Mutations in a minibinder for alkylmercury lyase

The target is alkylmercury lyase from Actinomycetes: MEIEVLVVPDCPHRQLAEQRLRQALDDEGLGATAFASRVITDAAEAERSGFTGSPTILINGRDPFAHPHATPSLACRIYRTPDGLSGSPSVDQLRQALATAVRRADT

The starting binder is: SREVRRIIGKLQRMAAKFEDEFRNGLISRGVFRFFIEFLENVAQELDLPPKVRESGRKLAEILKKVLAK

A model of the two together, with the target as the first chain:
């Protein structure tokens, strides 16, 4: 399982996203799984990486929170969570995305 | 609605936290500016209720004045 956290420079929600992802990994029994953080600096890189705003989280190269009409963007991304709007998915949302990725790997 | 009020309340708390951290030198001007952009994106997100968008707009205006000082 390969996990990437993609951000722009000075993303105010980078630490929040990384902390929630670490918690979700631990909660799902994936505590030995590492993730990489990568800084996206231009639109061509955003397009190649599937980056649709900061932060974007890729699990096995796939954005589990992709909006159907999202385009590559260097802008701040809005996540809708059960607790309201956030700059990052919730821990529970990340747990569900990780569980889905595990199921796909098993088939 | 109750959900709308909860979302607005969370936006207000986030804005207060970022303002406090910026004034205390815990976050850079670049980080603070990007959070203002997050609020501007909320103000322009057509899938959000009008009151939520207005809250984003008003909070962004407030924090822009803080950044300018």

All structures and effects on binding described here are computed predictions, not measurements.

Round 1. What does mutating the binder's Asn41 to Val do to binding? Prediction: It reduces binding, so the starting design remains the parent, the best design so far. On the binder's second helix, Asn41 hydrogen-bonds to the backbone of target Cys76 and rests against Ile78. A valine side chain cannot make that bond, which may be why the variant has no reliable placement on the target.

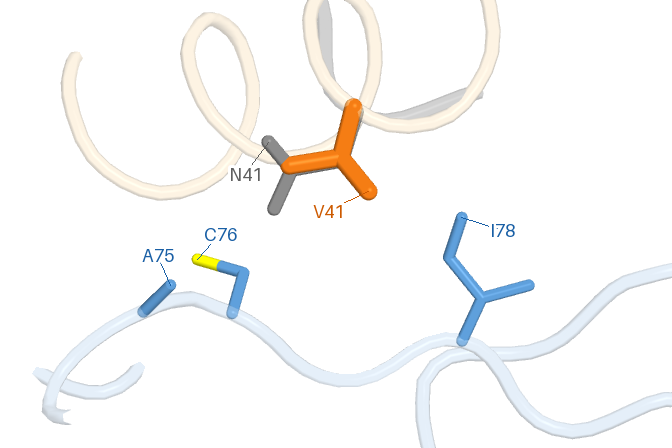
Asn41 to Val, overlaid on the parent's pose near target Ala75, Cys76 and Ile78, with the old side chain gray, the new one orange and target residues blue. Only one of the repeated predictions is pictured each time, with dashes for its possible hydrogen bonds; the text follows the consensus of the predictions, so the two can differ.

Round 2. Does Lys10 to Ser reduce binding? Prediction: No, it increases it greatly. Lys10, on the first helix, puts a positive charge near target Arg20. Serine instead touches target Gly84 and hydrogen-bonds to the backbone of Leu85, probably replacing repulsion with a close polar fit. The binder's Phe18, Phe34 and Phe35 also gain contacts with target His13, Asp10 and Pro12, respectively. Ser10 is carried forward.

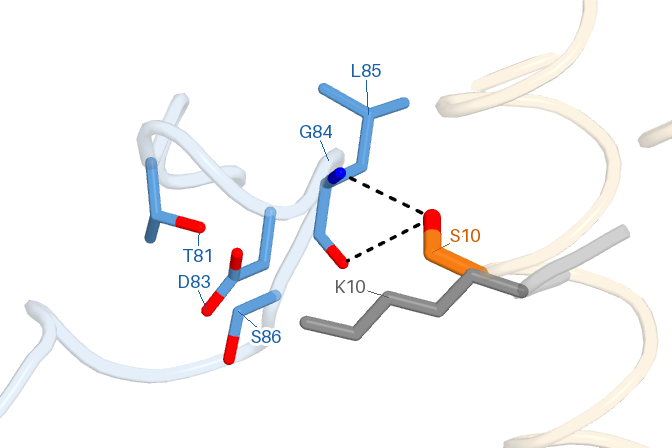
Lys10 to Ser, with target Asp83, Gly84, Leu85 and Ser86.

Round 3. Would Phe18 to His tighten or loosen the grip on the target? Prediction: Loosen it considerably. Phe18, on the first helix, lies against target Pro12 and His13, whereas histidine only grazes them, and the binder's Phe38 loses contact with target Gly87. The smaller, more polar ring seems to cover this patch poorly.

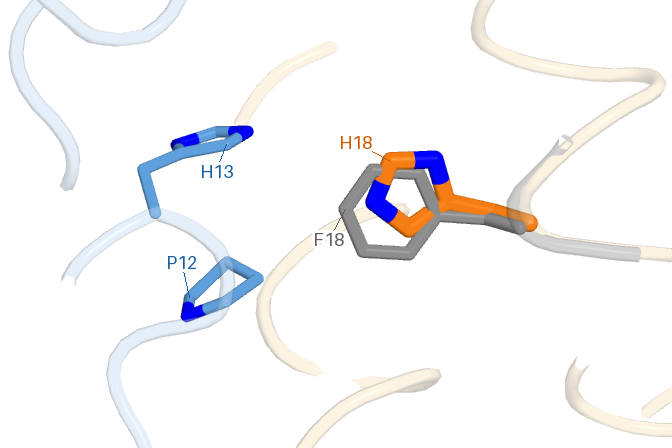
Phe18 to His, beside target Pro12 and His13.

Round 4. Is Val42 to Tyr deleterious to binding? Prediction: Yes, severely. Val42, on the second helix, nestles against target Ile78 and Leu85. With tyrosine, no convincing bound arrangement emerges, suggesting that this hydrophobic spot lacks room for a large ring.

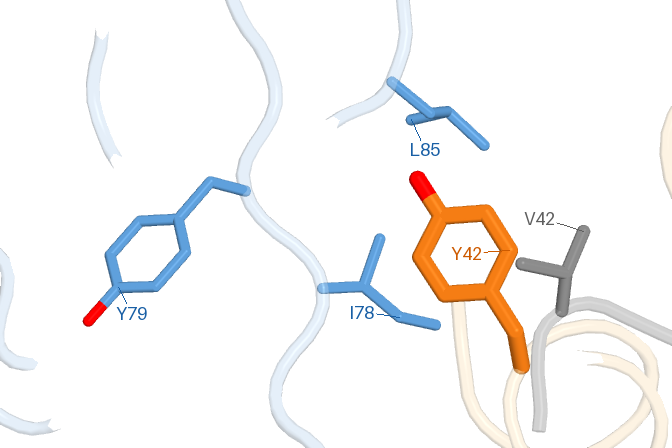
Val42 to Tyr, overlaid on the parent's pose near target Ile78, Tyr79 and Leu85.

Round 5. Can the Gly30 to Arg variant out-bind the parent? Prediction: No, it roughly ties. Arginine reaches from the second helix to lie against target Asp10, which glycine hardly meets. Despite the opposite charges, no salt bridge appears, and the parent keeps Gly30.

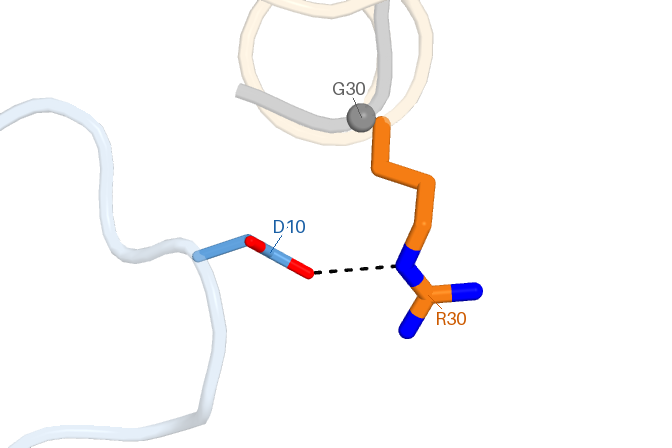
Gly30 to Arg, beside target Asp10.

Round 6. Is the Glu45 to Trp variant a poorer binder than the parent? Prediction: Yes, much poorer. Glu45, in a binder loop, only brushes target Ile78, while tryptophan presses against both Ile78 and Arg80. However, the binder's Ser10 loses its hydrogen bond to target Leu85, so the bulky ring may gain its contacts by shifting the binder out of position.

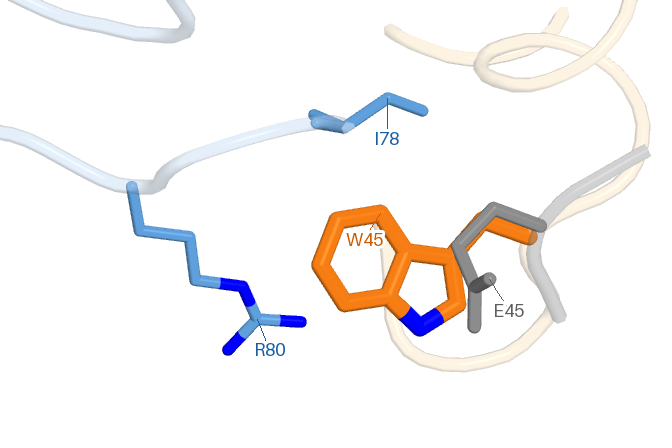
Glu45 to Trp, with target Ile78 and Arg80.

Round 7. What is the consequence of Phe34 to Lys for binding? Prediction: Greatly enhanced binding. Phe34, on the second helix, contacts target Pro9, Asp10 and Pro12, and lysine keeps only the latter two. These contacts alone do not explain the gain, although a positive charge near Asp10 may help. Lys34 joins Ser10 in the parent.

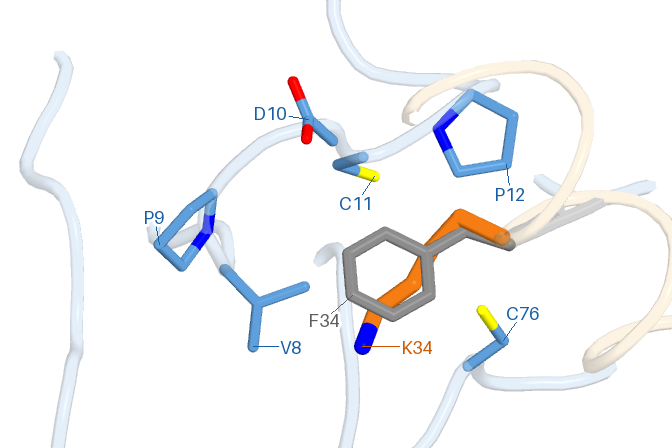
Phe34 to Lys, with target Pro9, Asp10, Pro12 and their neighbours.

Round 8. Does Met14 to Val weaken binding? Prediction: Yes, it weakens it. Met14 extends from the first helix to target Ser86, while the shorter valine makes no lasting contact. The binder's Arg6 also lets go of target Asp83, and Ser10 loses its hold on target Gly84 and Leu85. Methionine's reach appears to help seat the helix against this loop.

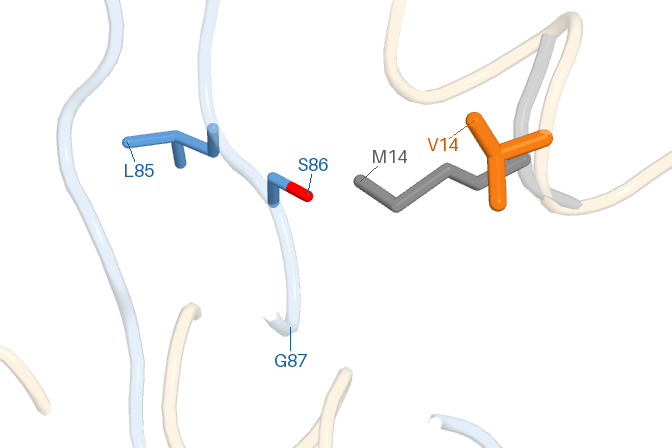
Met14 to Val, near target Leu85, Ser86 and Gly87.

Round 9. Would Ser10 to Met tighten or loosen the binder's hold? Prediction: Loosen it sharply. The variant cannot be placed on the target with confidence. Methionine lacks the hydroxyl that bonds to the backbone of target Leu85 and, like the original lysine, is probably too long to fit beside Gly84.

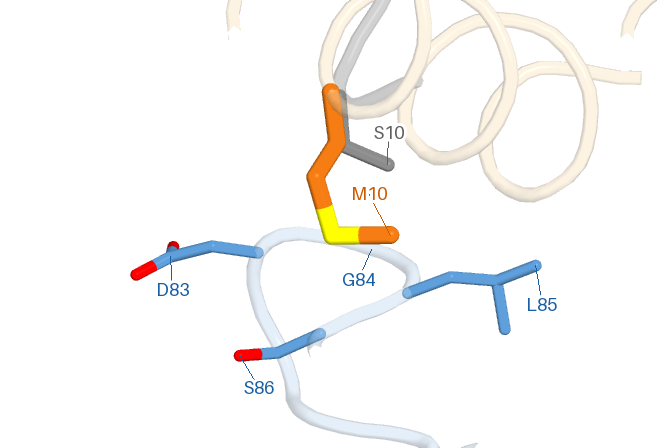
Ser10 to Met, overlaid on the parent's pose near target Gly84 and Leu85.

Round 10. Is Glu45 to Asp harmful to binding? Prediction: No, it is about neutral. Both acidic side chains merely skim target Ile78, so shortening this loop residue apparently disturbs little. Glu45 stays.

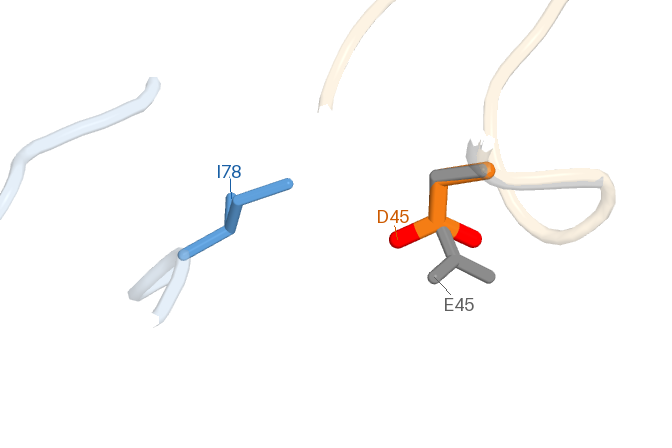
Glu45 to Asp, beside target Ile78.

Round 11. Can the Leu48 to Trp variant bind better than the parent? Prediction: No, it falls short. Leu48, in a binder loop, rests on target Leu85. Tryptophan keeps that contact and adds target Arg80, which gains a salt bridge to the binder's Glu3 but loses its hydrogen bond to the backbone of binder Asp47. Accommodating the large ring may cost more than the new contacts return.

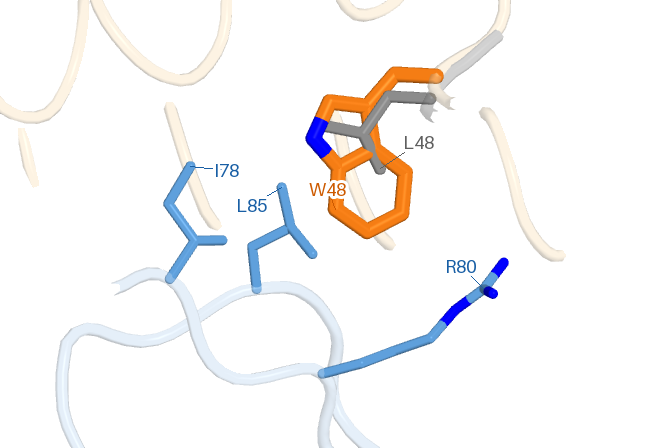
Leu48 to Trp, with target Ile78, Arg80 and Leu85.

Round 12. Is the Gly9 to Ala variant a weaker binder than the parent? Prediction: No, a roughly equivalent one. Neither residue at this first-helix position keeps contact with the target. Alanine generally favors helices, but it brings no evident benefit here and is not kept.

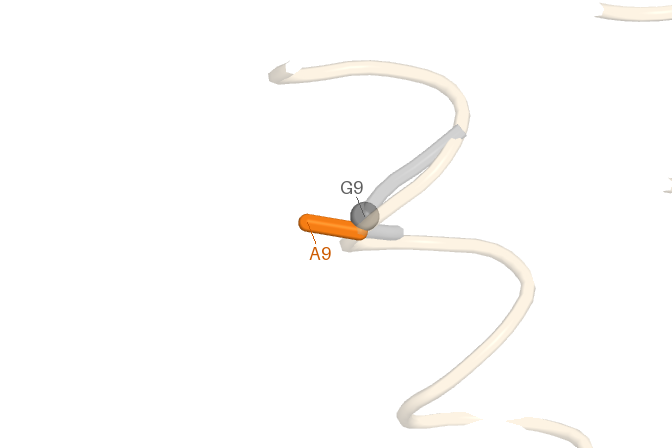
Gly9 to Ala, with no target residue close enough to draw.

Round 13. How does Arg6 to Ile affect binding? Prediction: Binding is essentially unaltered. Either side chain leans from the first helix onto target Asp83, which suggests that this contact does not depend on a positive charge. Arg6 remains.

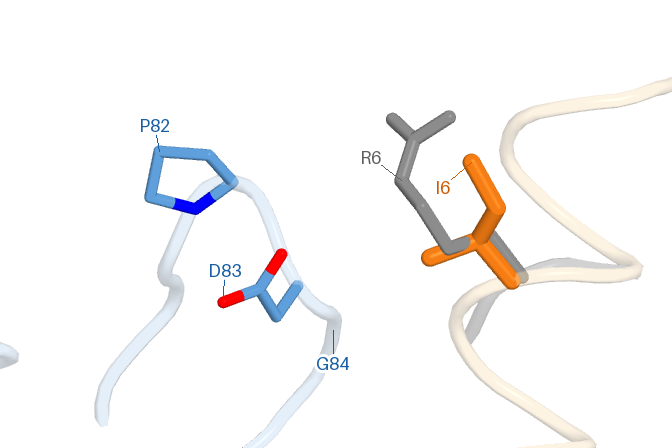
Arg6 to Ile, near target Pro82, Asp83 and Gly84.

Round 14. Does Phe38 to Val reduce binding? Prediction: Yes, by a wide margin. From the second helix, Phe38 spans target His13, Cys76, Arg77, Ile78, Ser86 and Gly87. Valine reaches only His13 and Cys76, probably leaving a gap in the middle of the interface. A new contact between binder Lys34 and target Cys76 does not compensate.

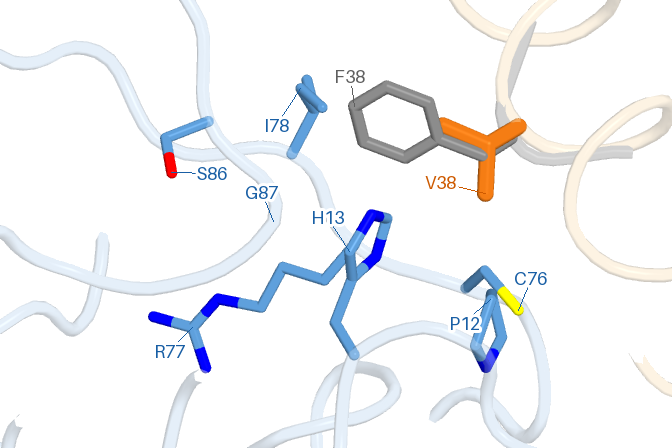
Phe38 to Val, among target His13, Cys76, Arg77, Ile78, Ser86 and Gly87.

Round 15. Would Ile7 to Arg tighten or loosen the grip? Prediction: Tighten it. Ile7, on the first helix, touches target Leu85, and arginine adds Gly84, although it also approaches the like-charged Arg80. The binder's Glu45 now settles against target Ile78 and forms a salt bridge with Arg80, while the backbone bond from binder Asp47 to Arg80 disappears. The added contacts plausibly outweigh these costs. Arg7 is carried forward.

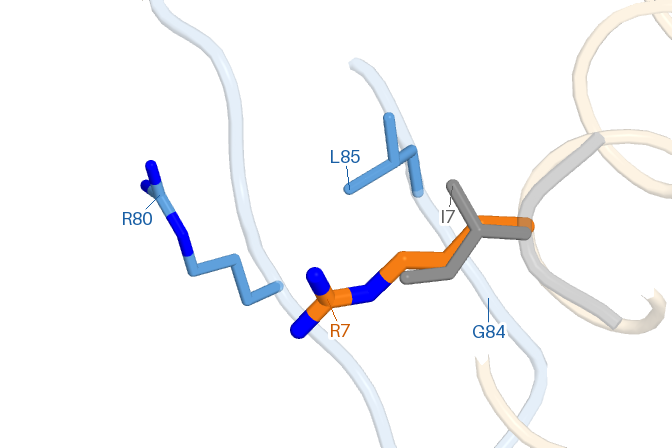
Ile7 to Arg, with target Arg80, Gly84 and Leu85.

Round 16. Is Arg6 to Met deleterious to binding? Prediction: No, it is close to neutral. Methionine meets target Asp83 as arginine and isoleucine do, again pointing to a tolerant position. The parent is unchanged.

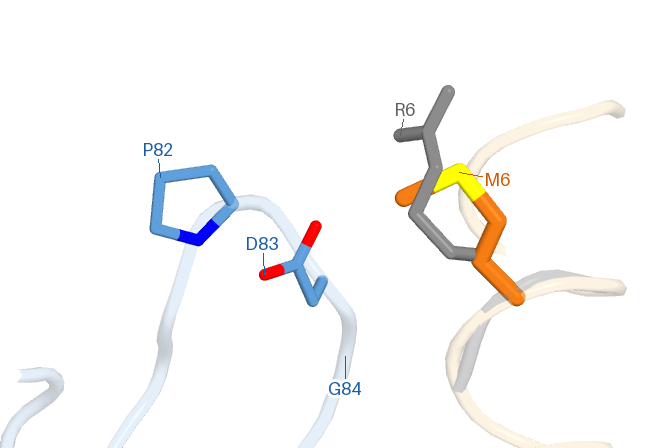
Arg6 to Met, near target Pro82, Asp83 and Gly84.

Round 17. Can the Arg7 to Glu variant out-bind the parent? Prediction: No, the two are about level, and Arg7 stays. Glutamate keeps the contacts with target Gly84 and Leu85 and forms a salt bridge with Arg80. Binder Glu3 also pairs with Arg80, while Glu45 stops doing so, and binder Met14 and Leu48 gain contacts with target Leu85 and Arg80, respectively. Since opposite charges fare alike, reaching Gly84 and Leu85 may matter more than the sign of the charge.

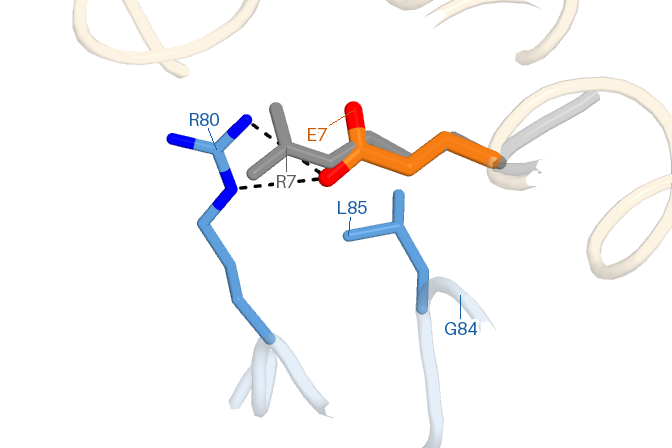
Arg7 to Glu, with target Arg80, Gly84 and Leu85.

Round 18. Is the Ser28 to Glu variant a poorer binder than the parent? Prediction: No, a comparable one. Ser28, in a binder loop, makes only glancing contact with target Asp10, and glutamate has no persistent partner on the target. There seems to be little to lose here, and Ser28 is retained.

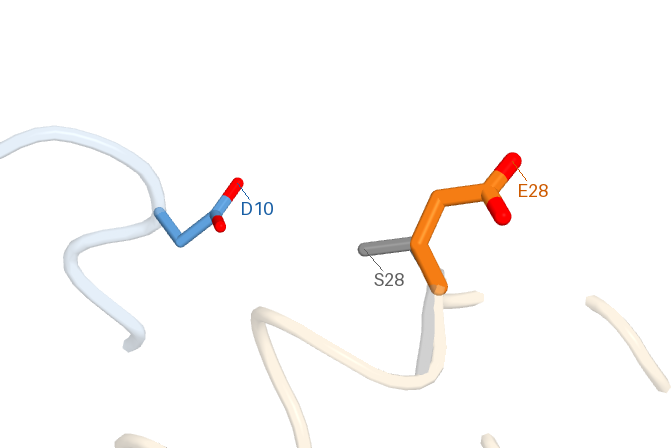
Ser28 to Glu, near target Asp10.

The best design carries Ile7 to Arg, Lys10 to Ser and Phe34 to Lys, and is predicted to bind far better than the start, with a confidently modelled interface: SREVRRRIGSLQRMAAKFEDEFRNGLISRGVFRKFIEFLENVAQELDLPPKVRESGRKLAEILKKVLAK

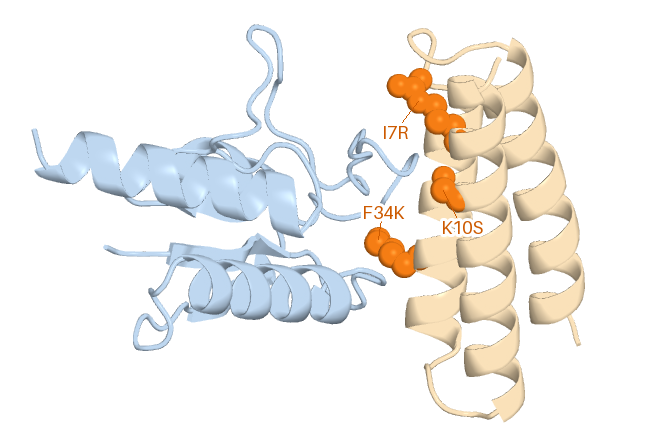
The final complex, with the target pale blue, the binder pale orange and the side chains that differ from the start as orange spheres.

What does this target want from a binder? The predictions favor hydrophobic side chains sized to fit its loops: a broad Phe38 between target His13, Cys76 and Ile78, Phe18 over target Pro12 and His13, a compact Val42 against target Ile78 and Leu85, a long Met14 reaching target Ser86, and Leu48 on target Leu85. They also favor small polar residues that bond to the target's backbone, namely Ser10 to Leu85 and Asn41 to Cys76.

Lysine is preferred to phenylalanine at binder position 34, beside target Asp10, and a long side chain of either charge suits position 7. Binder positions 6, 9, 28 and 30 tolerate the mutations tried, and position 45 accepts either acidic residue. The predictions disfavor long or bulky replacements at 10, 42, 45 and 48, valine at 14, 38 and 41, and histidine at 18.